Target, a restriction endonuclease from unclassified Eubacteriales: MDGREFERFCAMLLQKNGFTKVQLTQASGDQGVDILAEKGGVQYAIQCKCYSSDLGNTPVQEVNAGRMIYGRHVGVVMTNRYFTRGAKEAAAQTNVLLWDRDTMKDFMRNI

Starting design, an 80-residue minibinder: MSEMLKLEKKVKRAAKLLKKYINRDRKKAKKLIKELKELKEEFLDAFDKSDDDDEAMRVAPAVVSLFYEEVDAYEKINKQ

Predicted starting complex, target first:
């Protein structure tokens, strides 16, 4: 699955889990943000990563910068894998949520 | 054939039959919805345990879409 296909799948999961105004950004990744969405009055900027290994802190830093450029309340890194301790520590110091493989499974279960 | 591919085939067949029977045979449609719910749990377990991330991510979009569009719509129509 290429990155654009993964982004479309993530967008569908969000739409089916009560997120509104779900928009894909440009295919080349716009300021580290692949999806814009809203839920419960909270505005999200989301980076999607389909990898074969666990994610470090770099995507966290990228989406945090991107969420500020997009004027969003919360950044998210969403992945089919898991996050390293370094990624979790970086997210704890920012307005970034980490949605790993278990979170994706929960989204798929609620459909 | 991998577990993911076997489950994909079963889900697609059950969803196709559900489309056929949803307005024609309520008893068959309810049976197919139950089957799809069971297949959903089997699929999520297989997805969690998969060691072929490329295969899992290739299969999941089609399968998950079928679970939502077919089963959720039917259940919403038939709840009260």
């Amino acid at each position: 699955m290429d990155g654009r296909e993964f982004e479309r799948f993530c967008a569908m999961l969000l739409q089916k889990n009560g997120f509104t105004k779900v928009q894909l950004t440009q295919a080349s990744g716009d300021q580290g943000v692949d999806i814009l969405a809203e839920k419960g009055g909270v505005q999200y900027a989301i980076q999607c990563k389909c990898y074969s290994s666990d994610l470090g802190n770099t995507p966290v830093q990228e989406v945090n910068a991107g969420r500020m450029i997009y004027g969003r309340h919360v950044g998210v890194v969403m992945t089919n894998r898991y996050f390293t301790r370094g990624a979790k520590e970086a997210a704890a110091q920012t307005n970034v949520l980490l949605w790993d493989r278990d979170t994706m499974k929960d989204f798929m279960r609620n459909i | 054939m991998s577990e993911m591919l076997k489950l994909e085939k079963k889900v697609k067949r059950a969803a196709k039959l559900l489309k056929k029977y949803i307005n024609r045979d309520r008893k068959k449609a309810k049976k197919l919805i139950k089957e799809l719910k069971e297949l959903k749990e089997e699929f999520l377990d297989a997805f969690d345990k998969s060691d072929d991330d490329d295969e899992a991510m290739r299969v999941a979009p089609a399968v998950v879409s079928l679970f939502y569009e077919e089963v959720d719509a039917y259940e919403k129509i038939n709840k009260q």

The site was a mostly helical surface of the target, with a hydrophobic centre of M1, F6, F9, M12, M108 and I111 and a largely basic rim including K16, R81, R101, K105 and R109. The binder covered it with its second and third helices. All structures and binding changes here were computed rather than measured, reflecting how a structure prediction model rated each variant's interface.

The first step, with the starting sequence as the working design, was F47H+M57F, and predicted binding was reduced. F47, on the binder's second helix, had rested against target R101 and M108, while M57, on the third, lay among target M1, F6, F9, C50 and N80. The model could not place the variant reliably, so any explanation is an inference. Histidine offers less hydrophobic surface, and a rigid ring may fit poorly where methionine can bend.

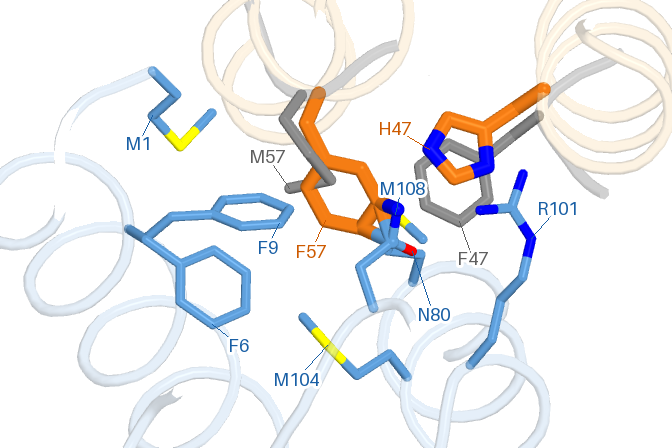
M57F and F47H near target F6, F9, R101 and M108, with old side chains gray, new ones orange and target residues blue. Each close-up shows one of several predicted models, with close polar atoms joined by dashes; the discussion ignores those that don't recur across predictions.

D48V+R58L also lowered predicted binding. Binder D48 had formed a salt bridge with target K105 while sitting close to the like charge of target D102, and binder R58 had no consistent partner. No dependable arrangement emerged, but losing the bridge may have cost more than relieving the repulsion gained.

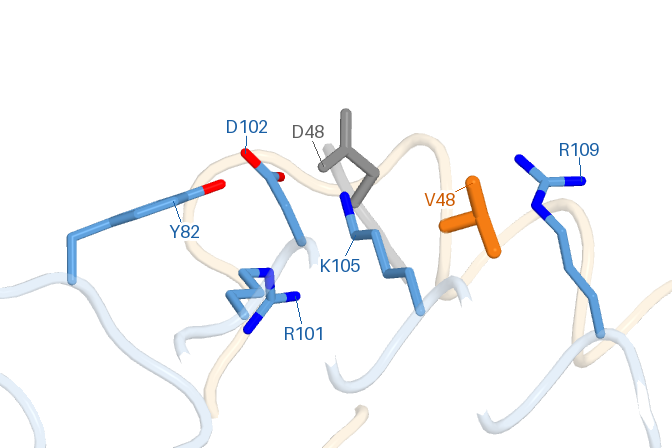
D48V beside target D102 and K105.

With D53L+A56Y+P61Y, the design was less likely to bind, by the model. On the binder's third helix, D53 had paired with target R81 and R101, A56 had grazed R101, and P61 had leaned on target M1 and F9. The mutations removed a charge and added two large rings, and with the new contacts uncertain, their effects could not be separated.

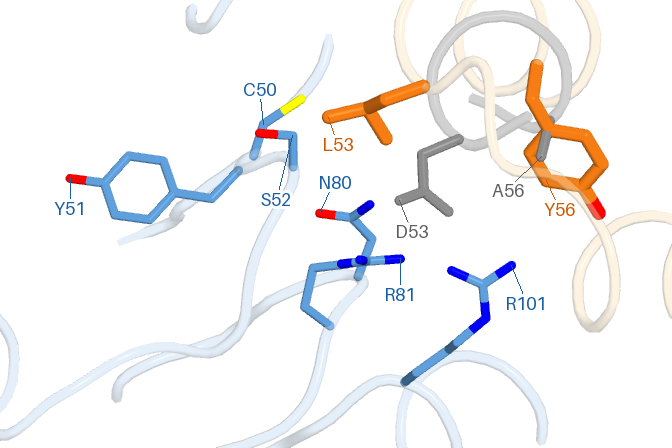
D53L and A56Y near target N80, R81 and R101.

Next came A60I+S65M, which reduced predicted binding. Both original side chains were small and only brushed the target, A60 at F9 and M108, and S65 at M12. Larger ones may have crowded the helix away from this surface, although the variant's placement was too doubtful to show it.

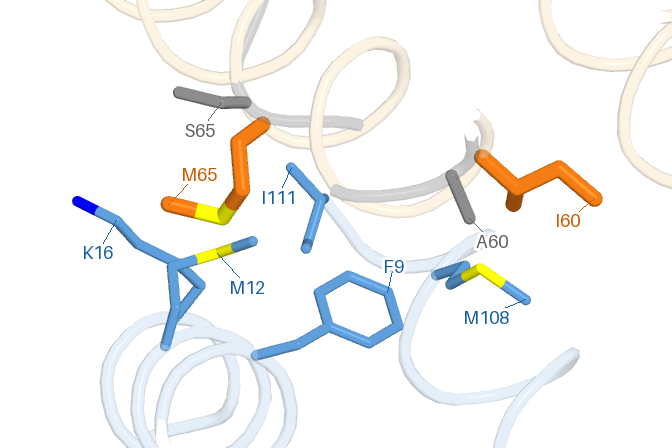
S65M and A60I laid onto the earlier design's pose, near target F9, M12 and M108.

Predicted binding fell with A56W+P61M+Y68W as well. Binder Y68 had lain against target K16 and I111, with A56 and P61 farther back along the same helix. Enlarging all three may have been more than that face could accommodate, and the model found no convincing fit.

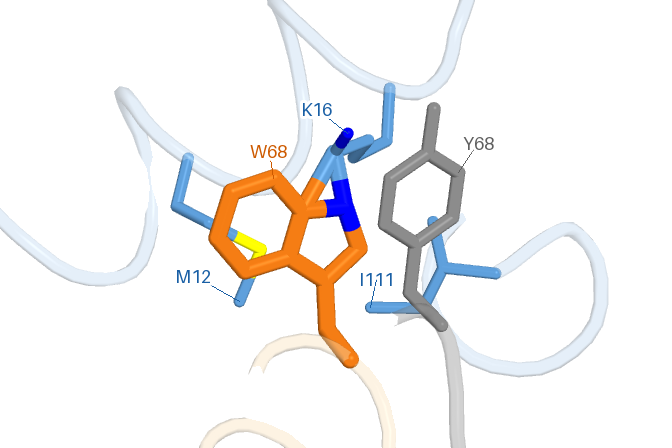
Y68W alongside target M12, K16 and I111.

E41P+F47Y+F67M made binding less likely in the model. Binder E41 had formed a salt bridge with target R109, which proline cannot do, and proline also tends to break helices. Tyrosine added a hydroxyl to the ring facing target R101 and M108, while F67 had only skimmed target I111. The proline was a plausible culprit, but there was no reliable complex to inspect.

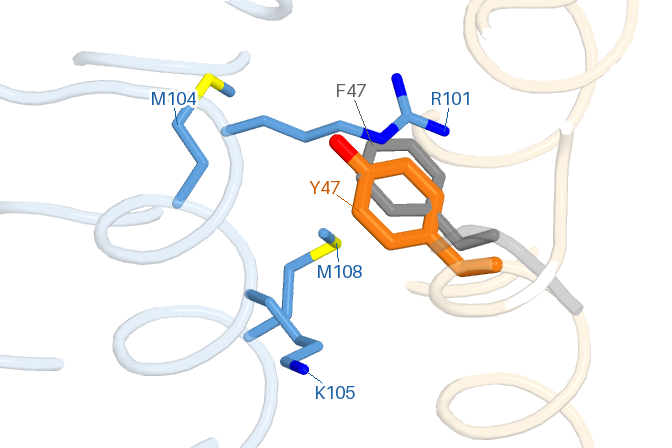
F47Y among target R101, M104, K105 and M108.

M57E+Y68F reduced predicted binding and left the binder's position unsettled. Glutamate put a charge where methionine had met target M1, F6 and F9, and burying a carboxylate in such surroundings is usually costly. The ring facing target K16 and I111 also lost its hydroxyl, with unknown effect.

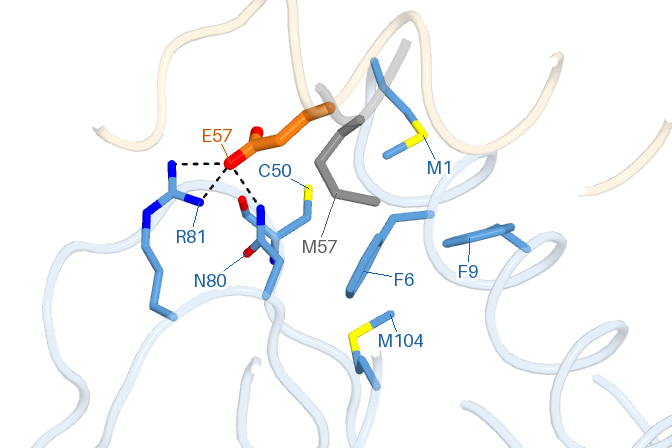
M57E surrounded by target M1, F6, F9, C50 and N80.

For M57R+A60V+P61D, predicted binding was greatly reduced. All three binder positions had faced target F9, and M57 and P61 also touched target M1. No trustworthy contacts replaced these. Two charges and a branched side chain probably suited this hydrophobic centre poorly, and the aspartate may also have been repelled by target E5.

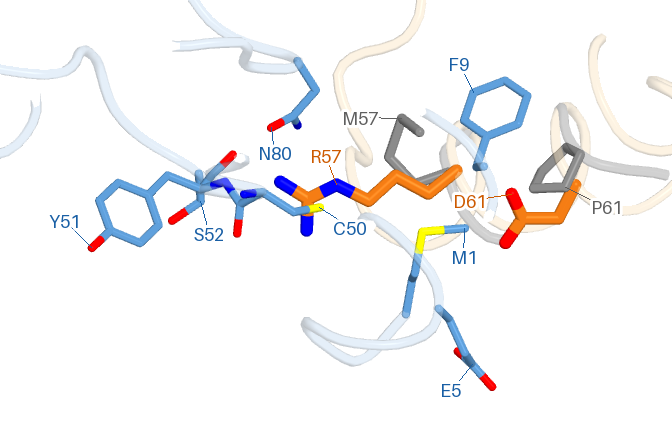
M57R and P61D laid onto the earlier design's pose, near target M1, E5, F9 and N80.

The model rated E41W+M57L as less likely to bind. Tryptophan gave up the charge that had paired with target R109. Leucine kept binder position 57 hydrophobic but, being shorter and branched, may not have matched methionine's reach toward target F6 and N80. The complex was poorly defined, and either mutation could have been responsible.

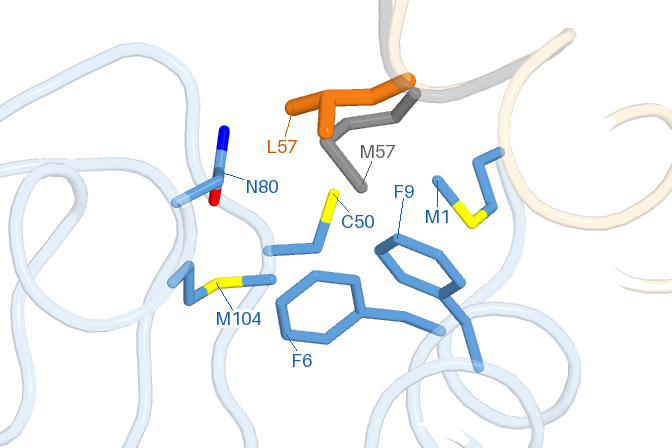
M57L near target F6, F9, N80 and M104.

E41D+D53Q+P61R left predicted binding essentially unchanged. The shorter D41 no longer held target R109, and Q53 replaced the salt bridges to target R81 and R101 with a hydrogen bond and packing against R81. Binder M57 also lost touch with target C50. R61, however, kept the contacts with target M1 and F9 and added a salt bridge to E5. Gains and losses may have cancelled, and the starting sequence remained the working design.

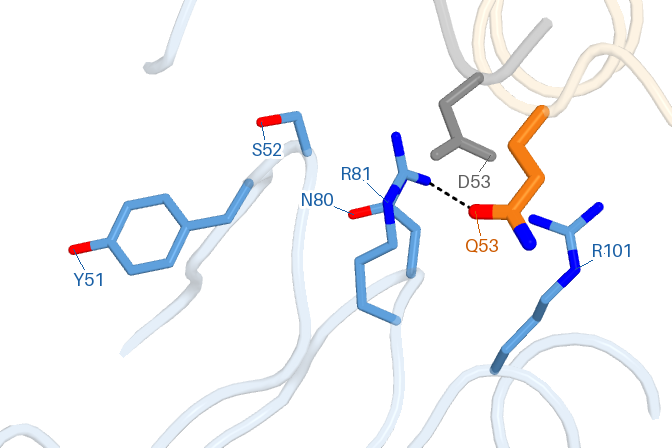
D53Q beside target R81 and R101.

E41F+A60M weakened predicted binding. The binder again lost the acid facing target R109, and again carried a larger side chain where alanine had just reached target F9 and M108. Both were plausible costs, though the model offered no firm geometry to distinguish them.

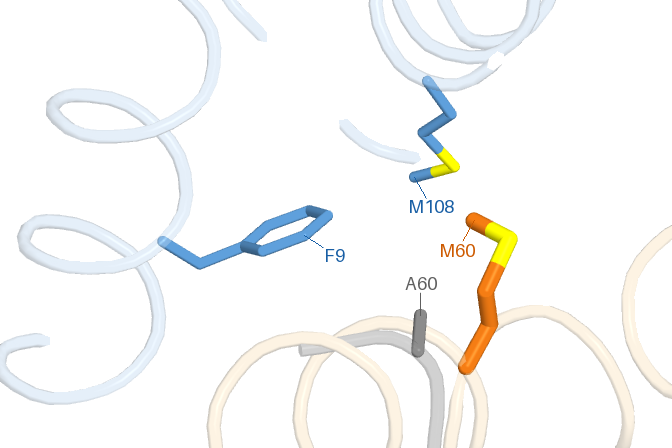
A60M next to target F9 and M108.

F47V+M57R brought a large drop in predicted binding. Valine was unlikely to span target R101 and M108 as phenylalanine had, and arginine introduced charge at the position facing target F6 and F9. Both variants carrying M57R had now fallen steeply and lacked a credible placement, which suggested a poor match, although the mutation was never tested alone.

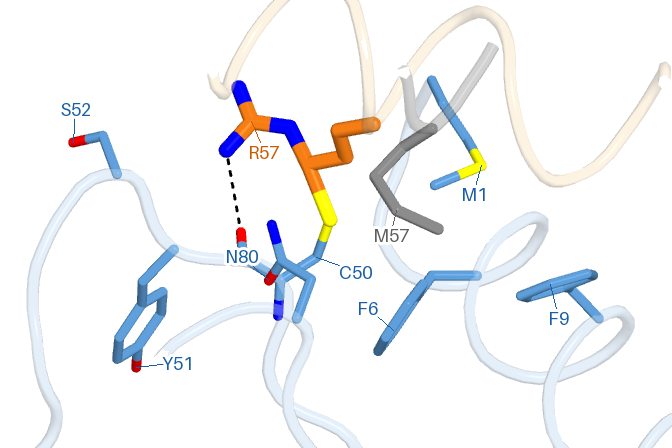
M57R near target M1, F6, F9 and N80.

With D48Y+P61K+Y68F, predicted binding was reduced. The mutations removed the binder's charge partner for target K105, replaced the proline over target M1 and F9, and took the hydroxyl from the ring beside target K16. The new contacts were too uncertain to explain the result, though losing D48 and introducing F68 had each accompanied an earlier decline.

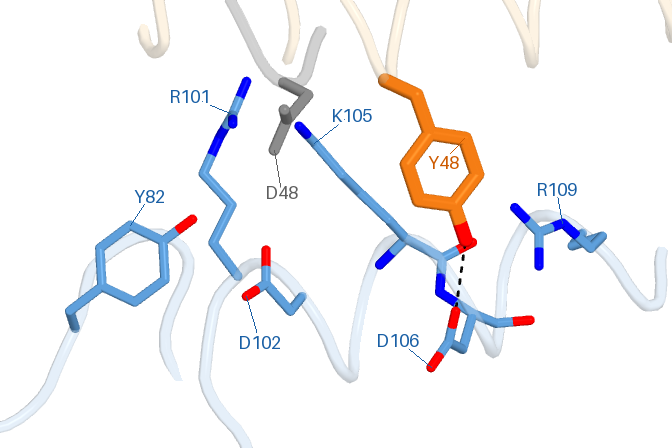
D48Y near target D102, K105 and R109.

D53F+P61K improved predicted binding and became the working design. F53 packed against target R81 and R101 in place of the salt bridges, a reasonable exchange because aromatic rings sit well against arginine. K61 kept the contact with target M1, gave up F9 and formed a salt bridge to E5. Elsewhere, binder Y68 gained a hydrogen bond to target Q15, and binder M57 lost its contact with target C50. Since P61K had also appeared in the previous step, and R61 had reached E5 without a net gain, any benefit of that bridge seemed to depend on the accompanying mutations.

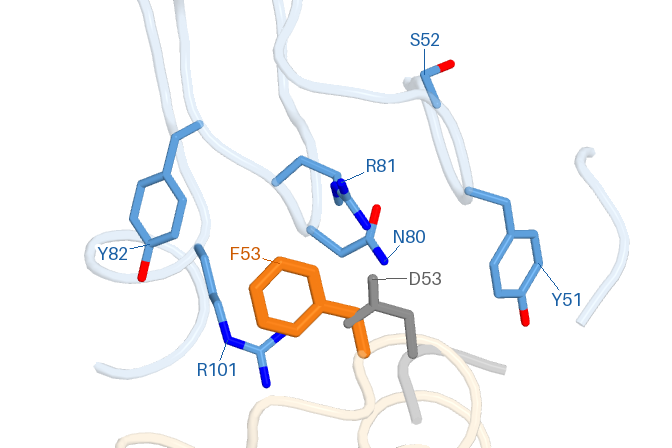
D53F alongside target R81 and R101.

On this new background, L44V+D48M+D54A sharply reduced predicted binding. Binder L44 had nestled against target K105, M108 and R109, and D48 had paired with K105, whereas D54 made no lasting contact. Shortening the leucine while removing the nearby charge probably undermined the second helix's hold, but the model settled on no clear complex.

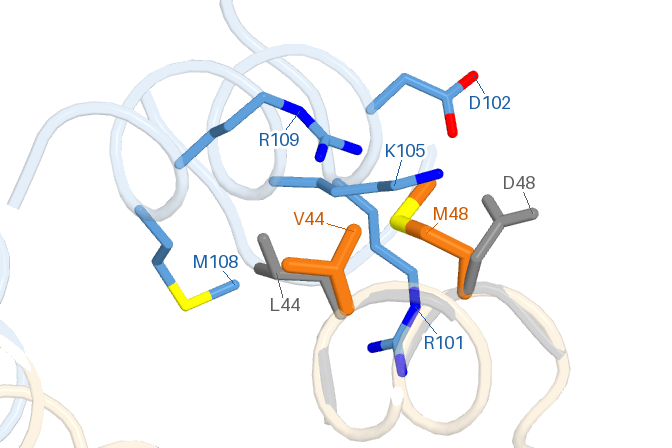
D48M and L44V laid onto the earlier design's pose, near target K105, M108 and R109.

K40H+K61Y+F67L greatly improved predicted binding, and all three mutations were carried forward. Binder K40 had hydrogen-bonded to the target backbone at R109 and I111. H40 bonded to the backbone of M108 instead and rested against R109 and I111. Y61 traded lysine's salt bridge for broad packing across target M1, E5, R8, F9 and M12, while L67, like the phenylalanine before it, hardly reached target I111.

Nearby, binder A60, S65 and Y68 gained packing against target F9, M12 and L13 respectively, although binder V64 lost target I111 and Y68 lost its bond to target Q15. The tyrosine's wider coverage and a closer seating of the third helix could explain the gain. No variant isolated it, however, and Y61 had been part of a decline when combined with D53L+A56Y.

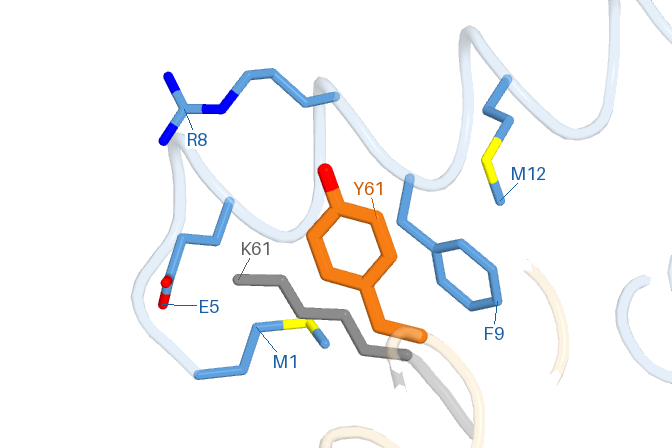
K61Y among target M1, E5, R8, F9 and M12.

The best design overall was K40H+D53F+P61Y+F67L relative to the start, with a confidently modelled interface and far better predicted binding.

Final design: MSEMLKLEKKVKRAAKLLKKYINRDRKKAKKLIKELKELHEEFLDAFDKSDDFDEAMRVAYAVVSLLYEEVDAYEKINKQ

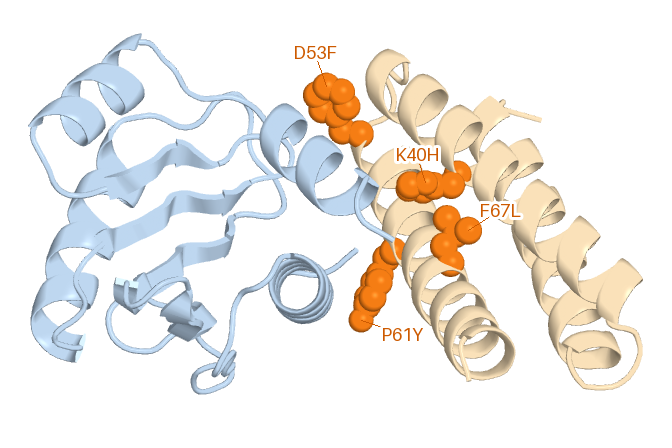
The whole final complex, with the target pale blue, the binder pale orange and the side chains that differ from the start as orange spheres.

Against this target, the predictions favored hydrophobic coverage of the centre. On the binder's third helix, that meant a flexible methionine at 57 reaching target F6, F9 and M104, a tyrosine at 61 spread over the helix bearing target F9, a valine at 64 against target F9, M12 and M108, and a tyrosine at 68 beside target L13, K16 and I111. On the second helix, they favored keeping the full bulk of L44 and F47 over target M108. At the rim, the preferred combination kept binder E41 and D48 paired with target R109 and K105, placed an aromatic ring at 53 against target R81 and R101, and used histidine at 40 to bond to the target backbone.

The predictions disfavored variants that replaced binder M57, especially with arginine, enlarged A56, A60 or S65, shrank L44 or F47, put an acid at 61, or removed the acids at 41 and 48. Because every step combined mutations, these preferences are firmer for the combinations than for any single residue.